Designing a small helical binder for a DUF2147 domain

The target, a DUF2147 domain-containing protein from Pseudomonadota, presents a chemically mixed site. A hydrophobic turn between two strands lies near lysines and a polar loop rich in asparagine and aspartate. A binder has to cover the greasy part without stranding nearby charges and hydrogen-bonding groups.

Target sequence: MGSRFRRTVLALLATGAACAPALAADPAGVWLTETGSSKVRIAPCGGGFCGTIISAPGKGLDAKNPDPALRGRSVVGVQILDARQPEGGGFSGSLYNPNDGKTYSGSLKLTGPDSLEVSGCVMSVFCKRQTWTRVK

Starting binder sequence: NNQQGQTGQQQQAVEEDRRMHRTFKRLAPKIAKGEASEEELEEFEEKMAEGMKKFQEYMNAEDI

Predicted structure:
Amino acid sequence: MGSRFRRTVLALLATGAACAPALAADPAGVWLTETGSSKVRIAPCGGGFCGTIISAPGKGLDAKNPDPALRGRSVVGVQILDARQPEGGGFSGSLYNPNDGKTYSGSLKLTGPDSLEVSGCVMSVFCKRQTWTRVK
Amino acid sequence: NNQQGQTGQQQQAVEEDRRMHRTFKRLAPKIAKGEASEEELEEFEEKMAEGMKKFQEYMNAEDI
Repeated sequence: MGSRFRRTVLALLATGAACAPALAADPAGVWLTETGSSKVRIAPCGGGFCGTIISAPGKGLDAKNPDPALRGRSVVGVQILDARQPEGGGFSGSLYNPNDGKTYSGSLKLTGPDSLEVSGCVMSVFCKRQTWTRVK
Repeated sequence: NNQQGQTGQQQQAVEEDRRMHRTFKRLAPKIAKGEASEEELEEFEEKMAEGMKKFQEYMNAEDI
């Protein structure tokens, strides 16, 4: 029961955890939104991560943007996620939704090698959570 | 001249949201202890109503 059991348990944990530690999780990459309608490229920025739409349905324009000068631009190329502050195993900042033209407190957190939790919040209290899937 | 997904307006929106959150954090414990003034109760109720309205709009908006 003593050291042999503890050594065996520790050895099994060390060998059995090969997948989880090897996922030195990197939010960078291309992600499919939960609806499946858009793709977002996430890349390092300012010590955290930023996300830019690279694919969207139709001729999507940023038509609801609060700045009238920006309303004619394509949503492709718009930075919607700016998550530069480390927080709780992920990063936080802002999330812009072109479909309503509003910006929310945003966050991202890897929940698996190909799974990303993206949240938009109001007052950091009322949150809507989405799961994005990595595109290879 | 900065034109990248213009962050000035987005930064202002997040900063306003963070200010609302700080107000919530400051007042919620005082309200729970029965120590909030009438003005503080009104401020809290206004900010909560404002936040809930914005969140309802978010829940009703199309996702990206």

The binder has 64 residues and meets the target through two helices and a C-terminal tail. All structures and outcomes here are computed, not measured, with each binding change reflecting how a structure predictor rates that variant's interface. Each candidate is built on and compared with the working design, the best so far, and replaces it only by ranking higher.

1. With aspartate in place of Glu57 in helix 2 and methionine in place of Ala61 in the tail, the candidate ranks lower. In the working design, Glu57 forms a salt bridge with the target's Lys102, and Ala61 rests against its Asp100. The variant has no reliable docked structure, so its contacts are unknown. A shorter acid might reach the lysine poorly, or methionine might crowd the polar loop. Neither mutation is kept.

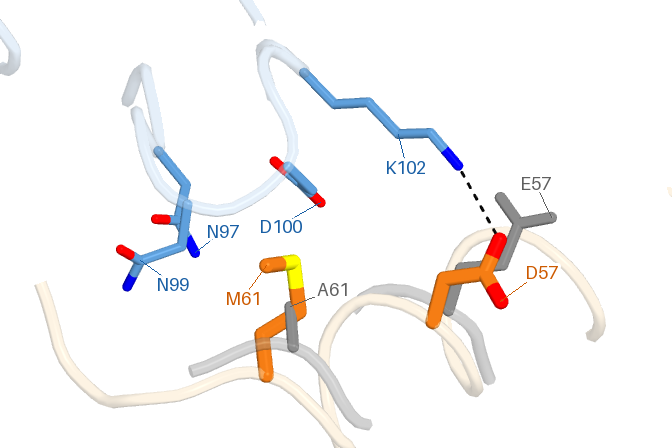
Methionine in place of Ala61 and aspartate in place of Glu57, with old side chains in gray, new ones in orange, and the target's Asn97, Asn99, Asp100 and Lys102 in blue. Throughout, dashed lines are the polar contacts of just the one model drawn; the description keeps to bonds found in a majority of the models.

2. Glutamate in place of Lys54 in helix 2 and asparagine in place of Asp63 in the tail leave predicted affinity about the same. Position 54 still touches the target's Val122, but loses Tyr104 and a hydrogen bond to the Thr103 backbone. Asn63 trades the salt bridge with the target's Lys128 for a hydrogen bond, while the binder's Ala61 gains a backbone bond to that lysine. Neither original charge appears essential, although losses and gains could be cancelling.

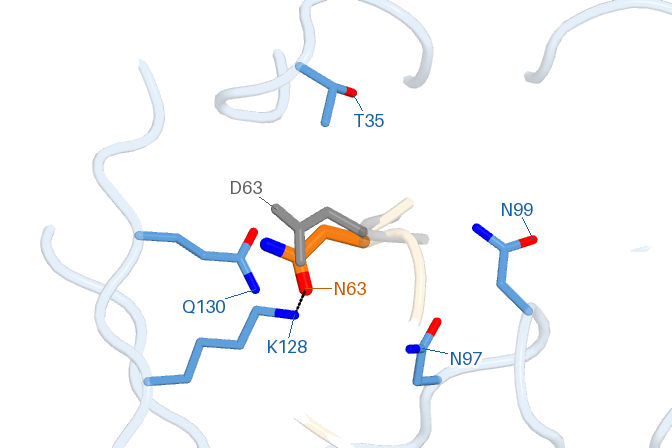
Asparagine in place of Asp63, near the target's Asn99, Lys128 and Gln130.

3. This candidate has tyrosine in place of Thr23 in helix 1 and glutamine in place of Glu62 in the tail. The predicted effect is neutral. Position 23 has no lasting contact with the target in either form. Gln62 keeps the hydrogen bonds to the target's Asn97 and Asn99. These come from the binder's backbone, which probably explains why the side-chain charge can go.

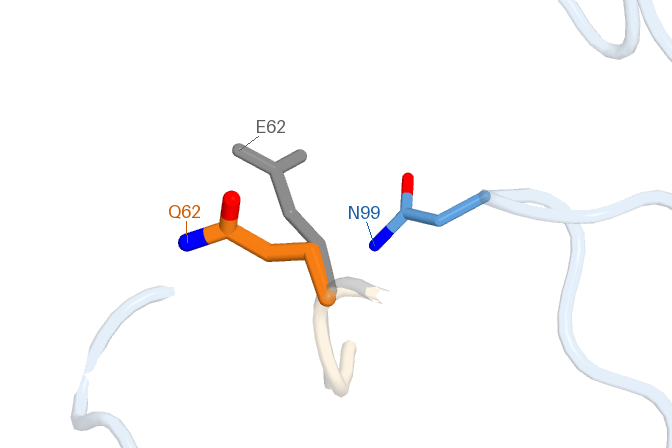
Glutamine in place of Glu62, beside the target's Asn99.

4. Aspartate in place of both Glu57 and Glu62 leaves the ranking essentially unchanged. Asp57 still forms the salt bridge with the target's Lys102, and Asp62 retains the backbone bonds to Asn97 and Asn99. Since the shorter acid is tolerated at 57, methionine at 61 becomes the likelier cause of the drop in candidate 1.

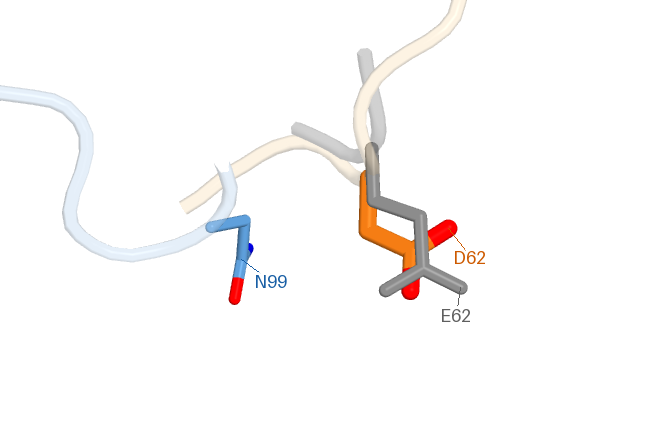
Aspartate in place of Glu62, beside the target's Asn99.

5. With glutamine in place of Val14 in helix 1 and serine in place of Asp63, the modelled interaction holds steady. Valine sits against the target's Ser94, which glutamine only grazes. Ser63 loses contact with the target's Gln130, but keeps the backbone bond to Asn99 and hydrogen-bonds to Lys128. Again, a neutral polar group seems an adequate partner for this lysine.

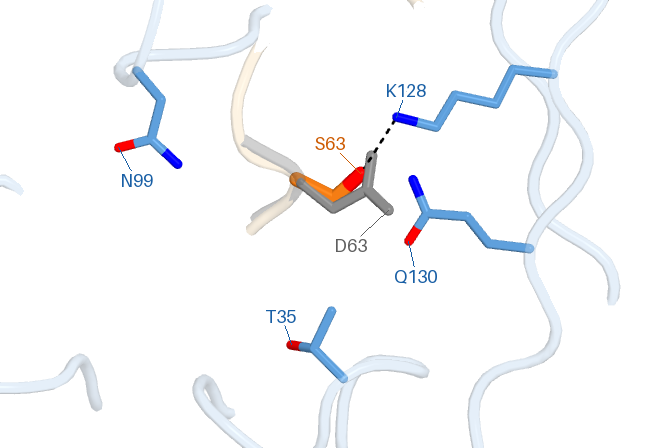
Serine in place of Asp63, with the target's Asn99, Lys128 and Gln130.

6. Isoleucine in place of Gly5 in the N-terminal loop, together with histidine in place of Val14, brings no appreciable change in predicted affinity. Gly5 only brushes the target's Arg73, whereas isoleucine lies against Asp67 and Leu70. His14 contacts the target's Gly93 instead of Ser94. The added packing may count for little because it comes from a probably flexible end of the chain.

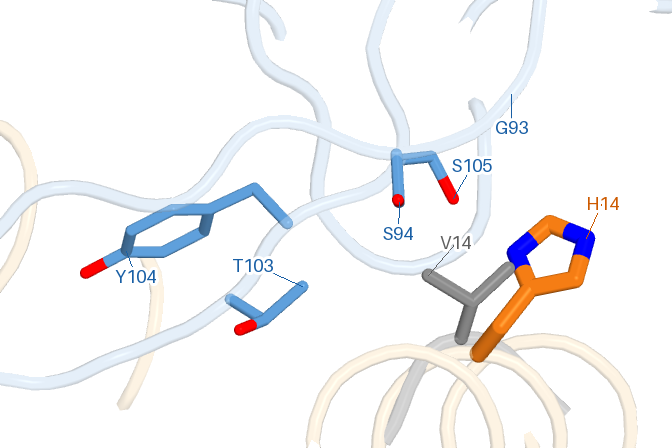
Histidine in place of Val14, near the target's Gly93, Ser94 and Thr103.

7. The tail receives glutamine in place of Ala61 and alanine in place of Asp63, and the predicted effect is negative. No dependable binding arrangement emerges. Unlike asparagine or serine, alanine has no side-chain group to hydrogen-bond with the target's Lys128, and glutamine adds bulk where Ala61 meets the target's Asp100. Either could be responsible, and both are dropped.

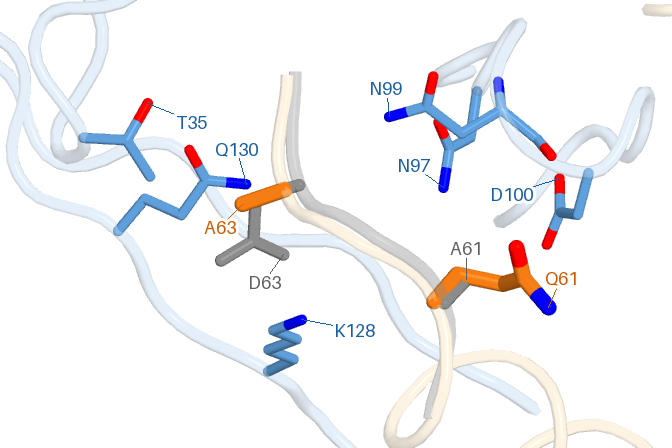
Glutamine in place of Ala61 and alanine in place of Asp63, with the target's Asn99, Asp100 and Lys128.

8. With tryptophan in place of Ala61 and leucine in place of the terminal Ile64, the candidate ranks far lower. The original Ile64 nestles against the target's Ile80, Asn97 and Pro98, and its backbone bonds to Ser37 and Ser38. The variant cannot be placed on the target with confidence. Every enlargement at 61 has now coincided with this result, which suggests limited room there, though leucine's different branching may also contribute.

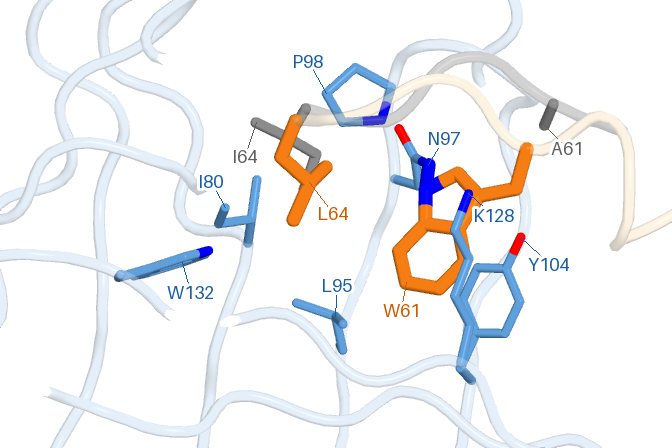
Tryptophan in place of Ala61 and leucine in place of Ile64, with the target's Ile80, Asn97, Pro98 and Tyr104.

9. Tryptophan in place of Phe55 in helix 2 and asparagine in place of Glu62 rank level with the working design. Trp55 preserves phenylalanine's contacts with the target's Val122, Phe126 and Cys127, and extends to Lys128. Asn62 makes the same backbone bonds as glutamate. The hydrophobic patch appears to accept a larger aromatic ring without rewarding it, so the starting sequence remains the working design.

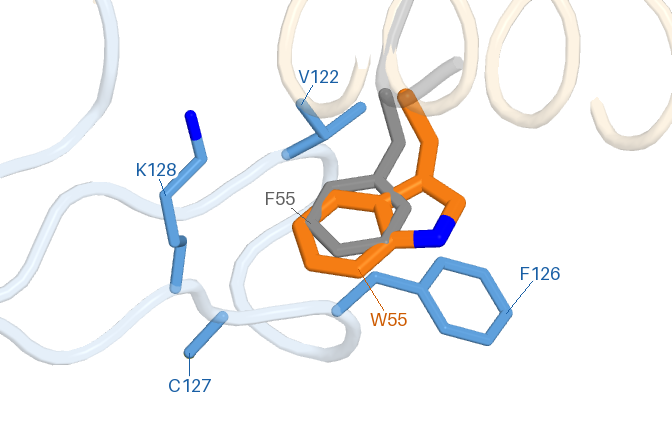
Tryptophan in place of Phe55, against the target's Val122, Phe126, Cys127 and Lys128.

10. With tyrosine in place of Gln9 in helix 1 and valine in place of Ile64, the modelled interaction gets stronger. Gln9 contacts the target's Pro66, and tyrosine covers Asp67 as well. Val64 settles differently from isoleucine: its backbone bonds move from the target's Ser37 and Ser38 to Thr33 and Thr35, and it touches Ile53 and Pro98. A flat ring against proline and a better-seated terminus are both plausible reasons for the gain. Both mutations enter the working design.

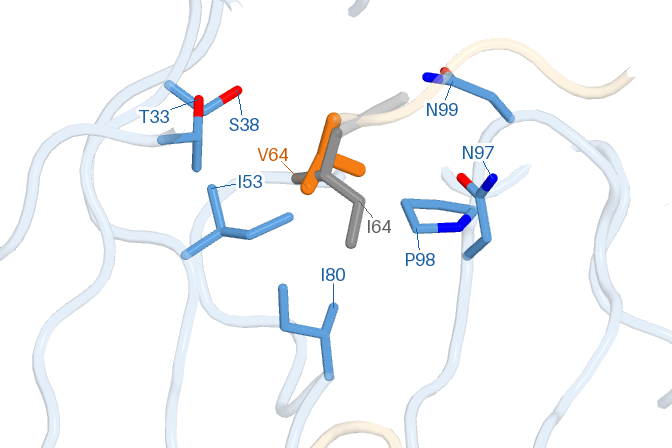
Valine in place of Ile64, with the target's Thr33, Ser38, Ile53, Ile80 and Pro98.

11. Helix 2 takes leucine in place of Met52 and isoleucine in place of Lys54. Predicted affinity is higher. Leucine lies against the target's Phe126, as methionine does. Ile54 retains Val122 and gives up Thr103 and Tyr104, just as glutamate does in candidate 2. No new contacts account for the improvement, but these less flexible, nonpolar side chains may fit the hydrophobic patch better. The pair is carried forward.

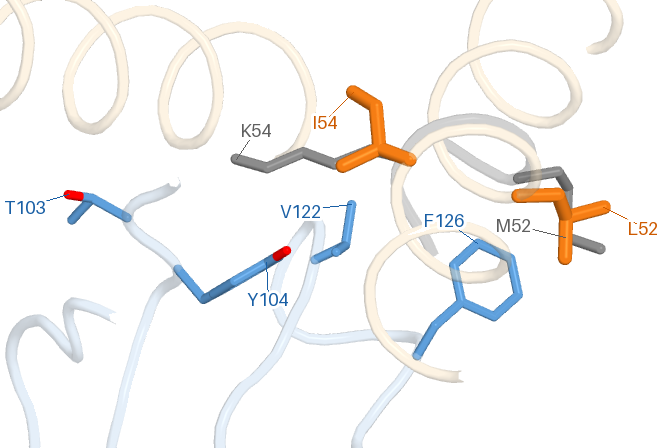
Leucine in place of Met52 and isoleucine in place of Lys54, with the target's Tyr104, Val122 and Phe126.

12. Asparagine in place of Gln3 in the N-terminal loop and lysine in place of Glu62 make no real difference to the ranking. Neither residue at position 3 stays in contact with the target. Lys62 keeps the backbone bonds to the target's Asn97 and Asn99, although the binder's Ala61 loses one to Lys128. Even charge reversal seems tolerated at 62. The working design is unchanged.

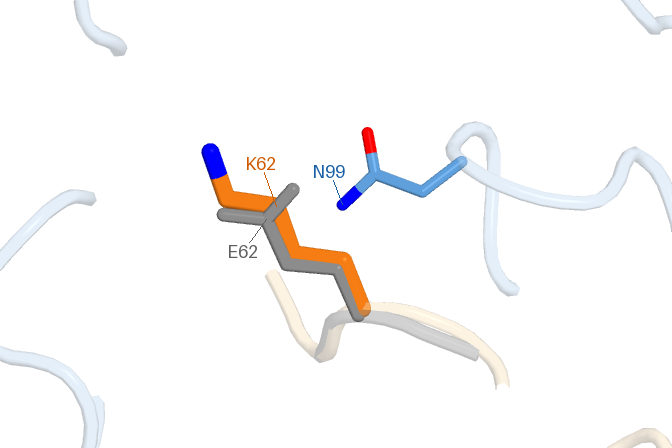
Lysine in place of Glu62, beside the target's Asn99.

13. Here leucine in place of Val14 accompanies lysine in place of Glu62, and the predicted effect is positive. In the working design, Val14 only skims the target's Ser94 and Thr103, while the longer leucine sits firmly against both. The contacts at 62 are unchanged. Because Lys62 brings no gain in candidate 12, leucine is the likely source, perhaps filling a gap with nonpolar bulk that glutamine and histidine do not supply. Both mutations are adopted.

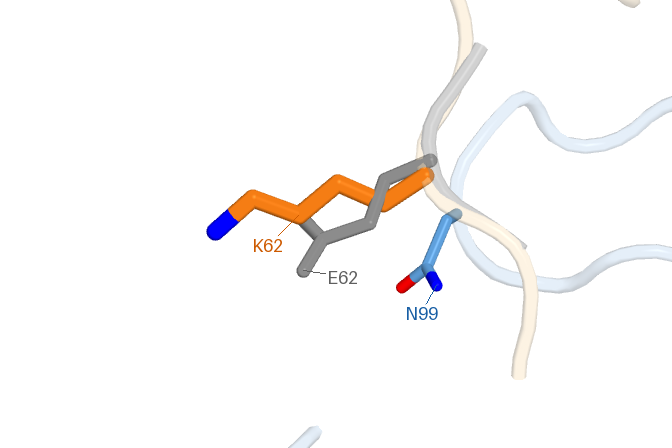
Lysine in place of Glu62, shown with the target's Asn99.

14. With glutamate in place of Asp17 in helix 1 and tryptophan in place of Met59 in helix 2, the modelled interaction gets much weaker. Glu17 keeps aspartate's contact with the target's Val122 and its bond to the Met123 backbone, adding packing on Met123 and a bond to the Ser124 backbone. Trp59 still touches the target's Lys128 and gains a backbone bond to it. These contacts do not explain the loss, and neither mutation is kept.

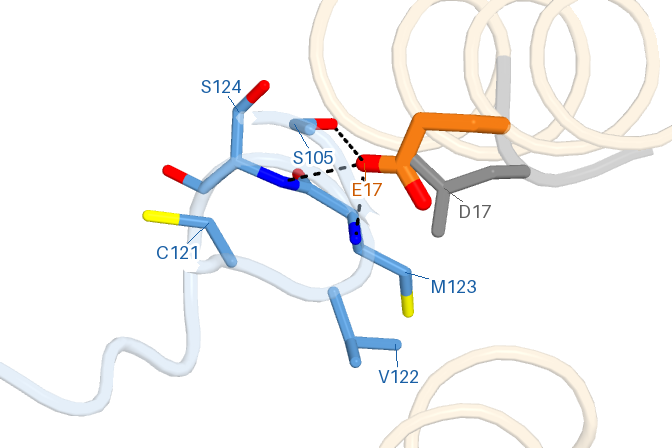
Glutamate in place of Asp17, with the target's Val122, Met123 and Ser124.

15. Glutamine in place of Tyr9, a reversion, is paired with methionine in place of Phe55. Predicted affinity is far lower. Gln9 still meets the target's Pro66 and Asp67, and adds a bond to the Asp67 backbone. Met55 keeps the target's Phe126 and reaches Met123, but loses Val122 and Cys127. The binder's Met48 and Leu52 also come away from Phe126, and its Met59 from Lys128. This suggests that an aromatic ring at 55 seats much of helix 2, although losing the tyrosine may add to the cost. The working design keeps both rings.

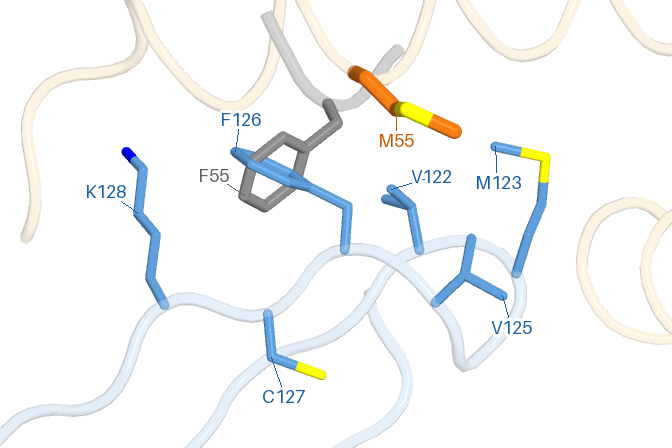
Methionine in place of Phe55, with the target's Val122, Met123, Phe126 and Cys127.

16. A candidate with arginine in place of Leu14 and methionine in place of Leu52 ranks lower. Arg14 retains the target's Ser94 but loses Thr103, while Met52 touches Phe126 as leucine does. A long, charged side chain may fill the space at 14 less well, but the reversion at 52 could also matter. Both leucines stay.

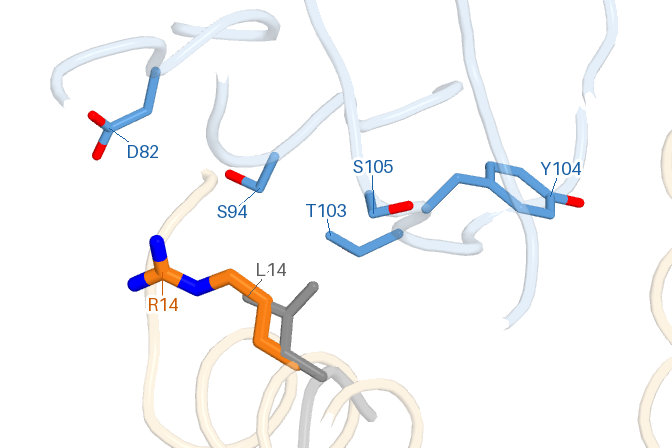
Arginine in place of Leu14, near the target's Asp82, Ser94 and Thr103.

17. With valine in place of Gln6 in the N-terminal loop and arginine in place of Tyr58 in helix 2, the modelled interaction gets weaker. Position 6 has only glancing contact with the target in either form. Arg58 still lies against the target's Tyr104 and Lys128, but loses Gly120 and the backbone bond to Lys128. Position 58 is the likelier cause, since a flat ring can cover the surface over a glycine, and arginine brings positive charge next to a lysine. Both mutations are discarded.

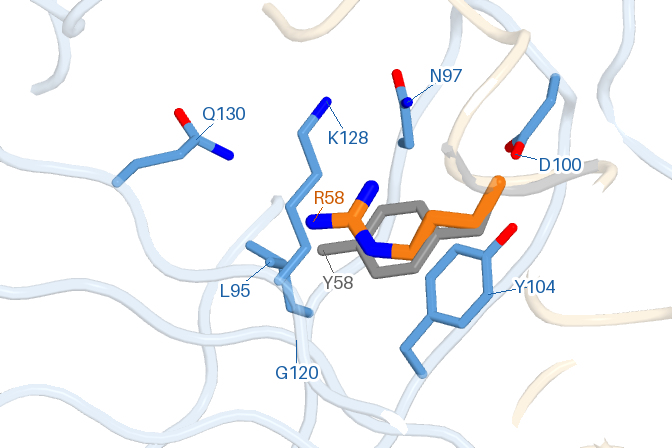
Arginine in place of Tyr58, with the target's Tyr104, Gly120 and Lys128.

The best design overall is candidate 13, which ranks far higher than the start and has a confidently predicted interface. Its mutations are Tyr9, Leu14, Leu52, Ile54, Lys62 and Val64.

Final binder sequence: NNQQGQTGYQQQALEEDRRMHRTFKRLAPKIAKGEASEEELEEFEEKMAEGLKIFQEYMNAKDV

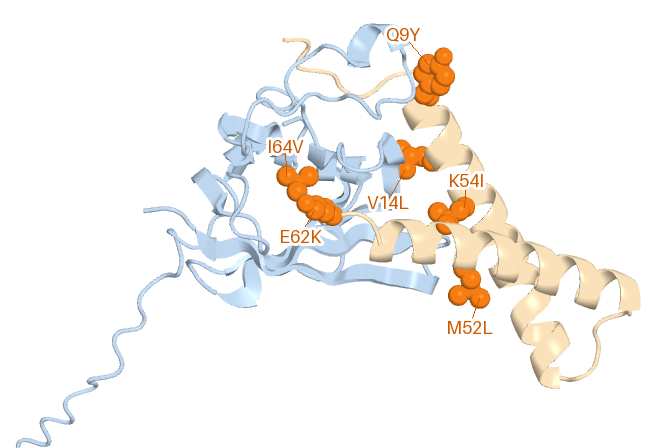
The final complex, with the target in pale blue, the binder in pale orange and the side chains that differ from the start as orange spheres.

The predictions favor nonpolar cover for the target's hydrophobic patch from Val122 to Cys127: an aromatic ring at binder position 55, flanked by Leu52 and Ile54, with Tyr58 over the target's Tyr104 and Gly120. The binder's Met20, His21, Phe24 and Met48 also line this patch but are untested. In helix 1, the preferred residues are tyrosine at 9, against the target's Pro66, and leucine at 14, against its Ser94 and Thr103.

Along the polar loop, the predictions favor a compact tail held largely through its backbone, with alanine at 61, a hydrogen-bonding side chain at 63 for the target's Lys128, and valine at 64. Position 62 accepts acidic, neutral and basic polar residues, and either acid at 57 pairs with the target's Lys102.

The changes to avoid are bulk at 61, loss of the ring at 55 or 58, arginine at 14, and glutamate at 17 combined with tryptophan at 59. Every mutation is tested with a partner, so these single-position preferences remain inferences.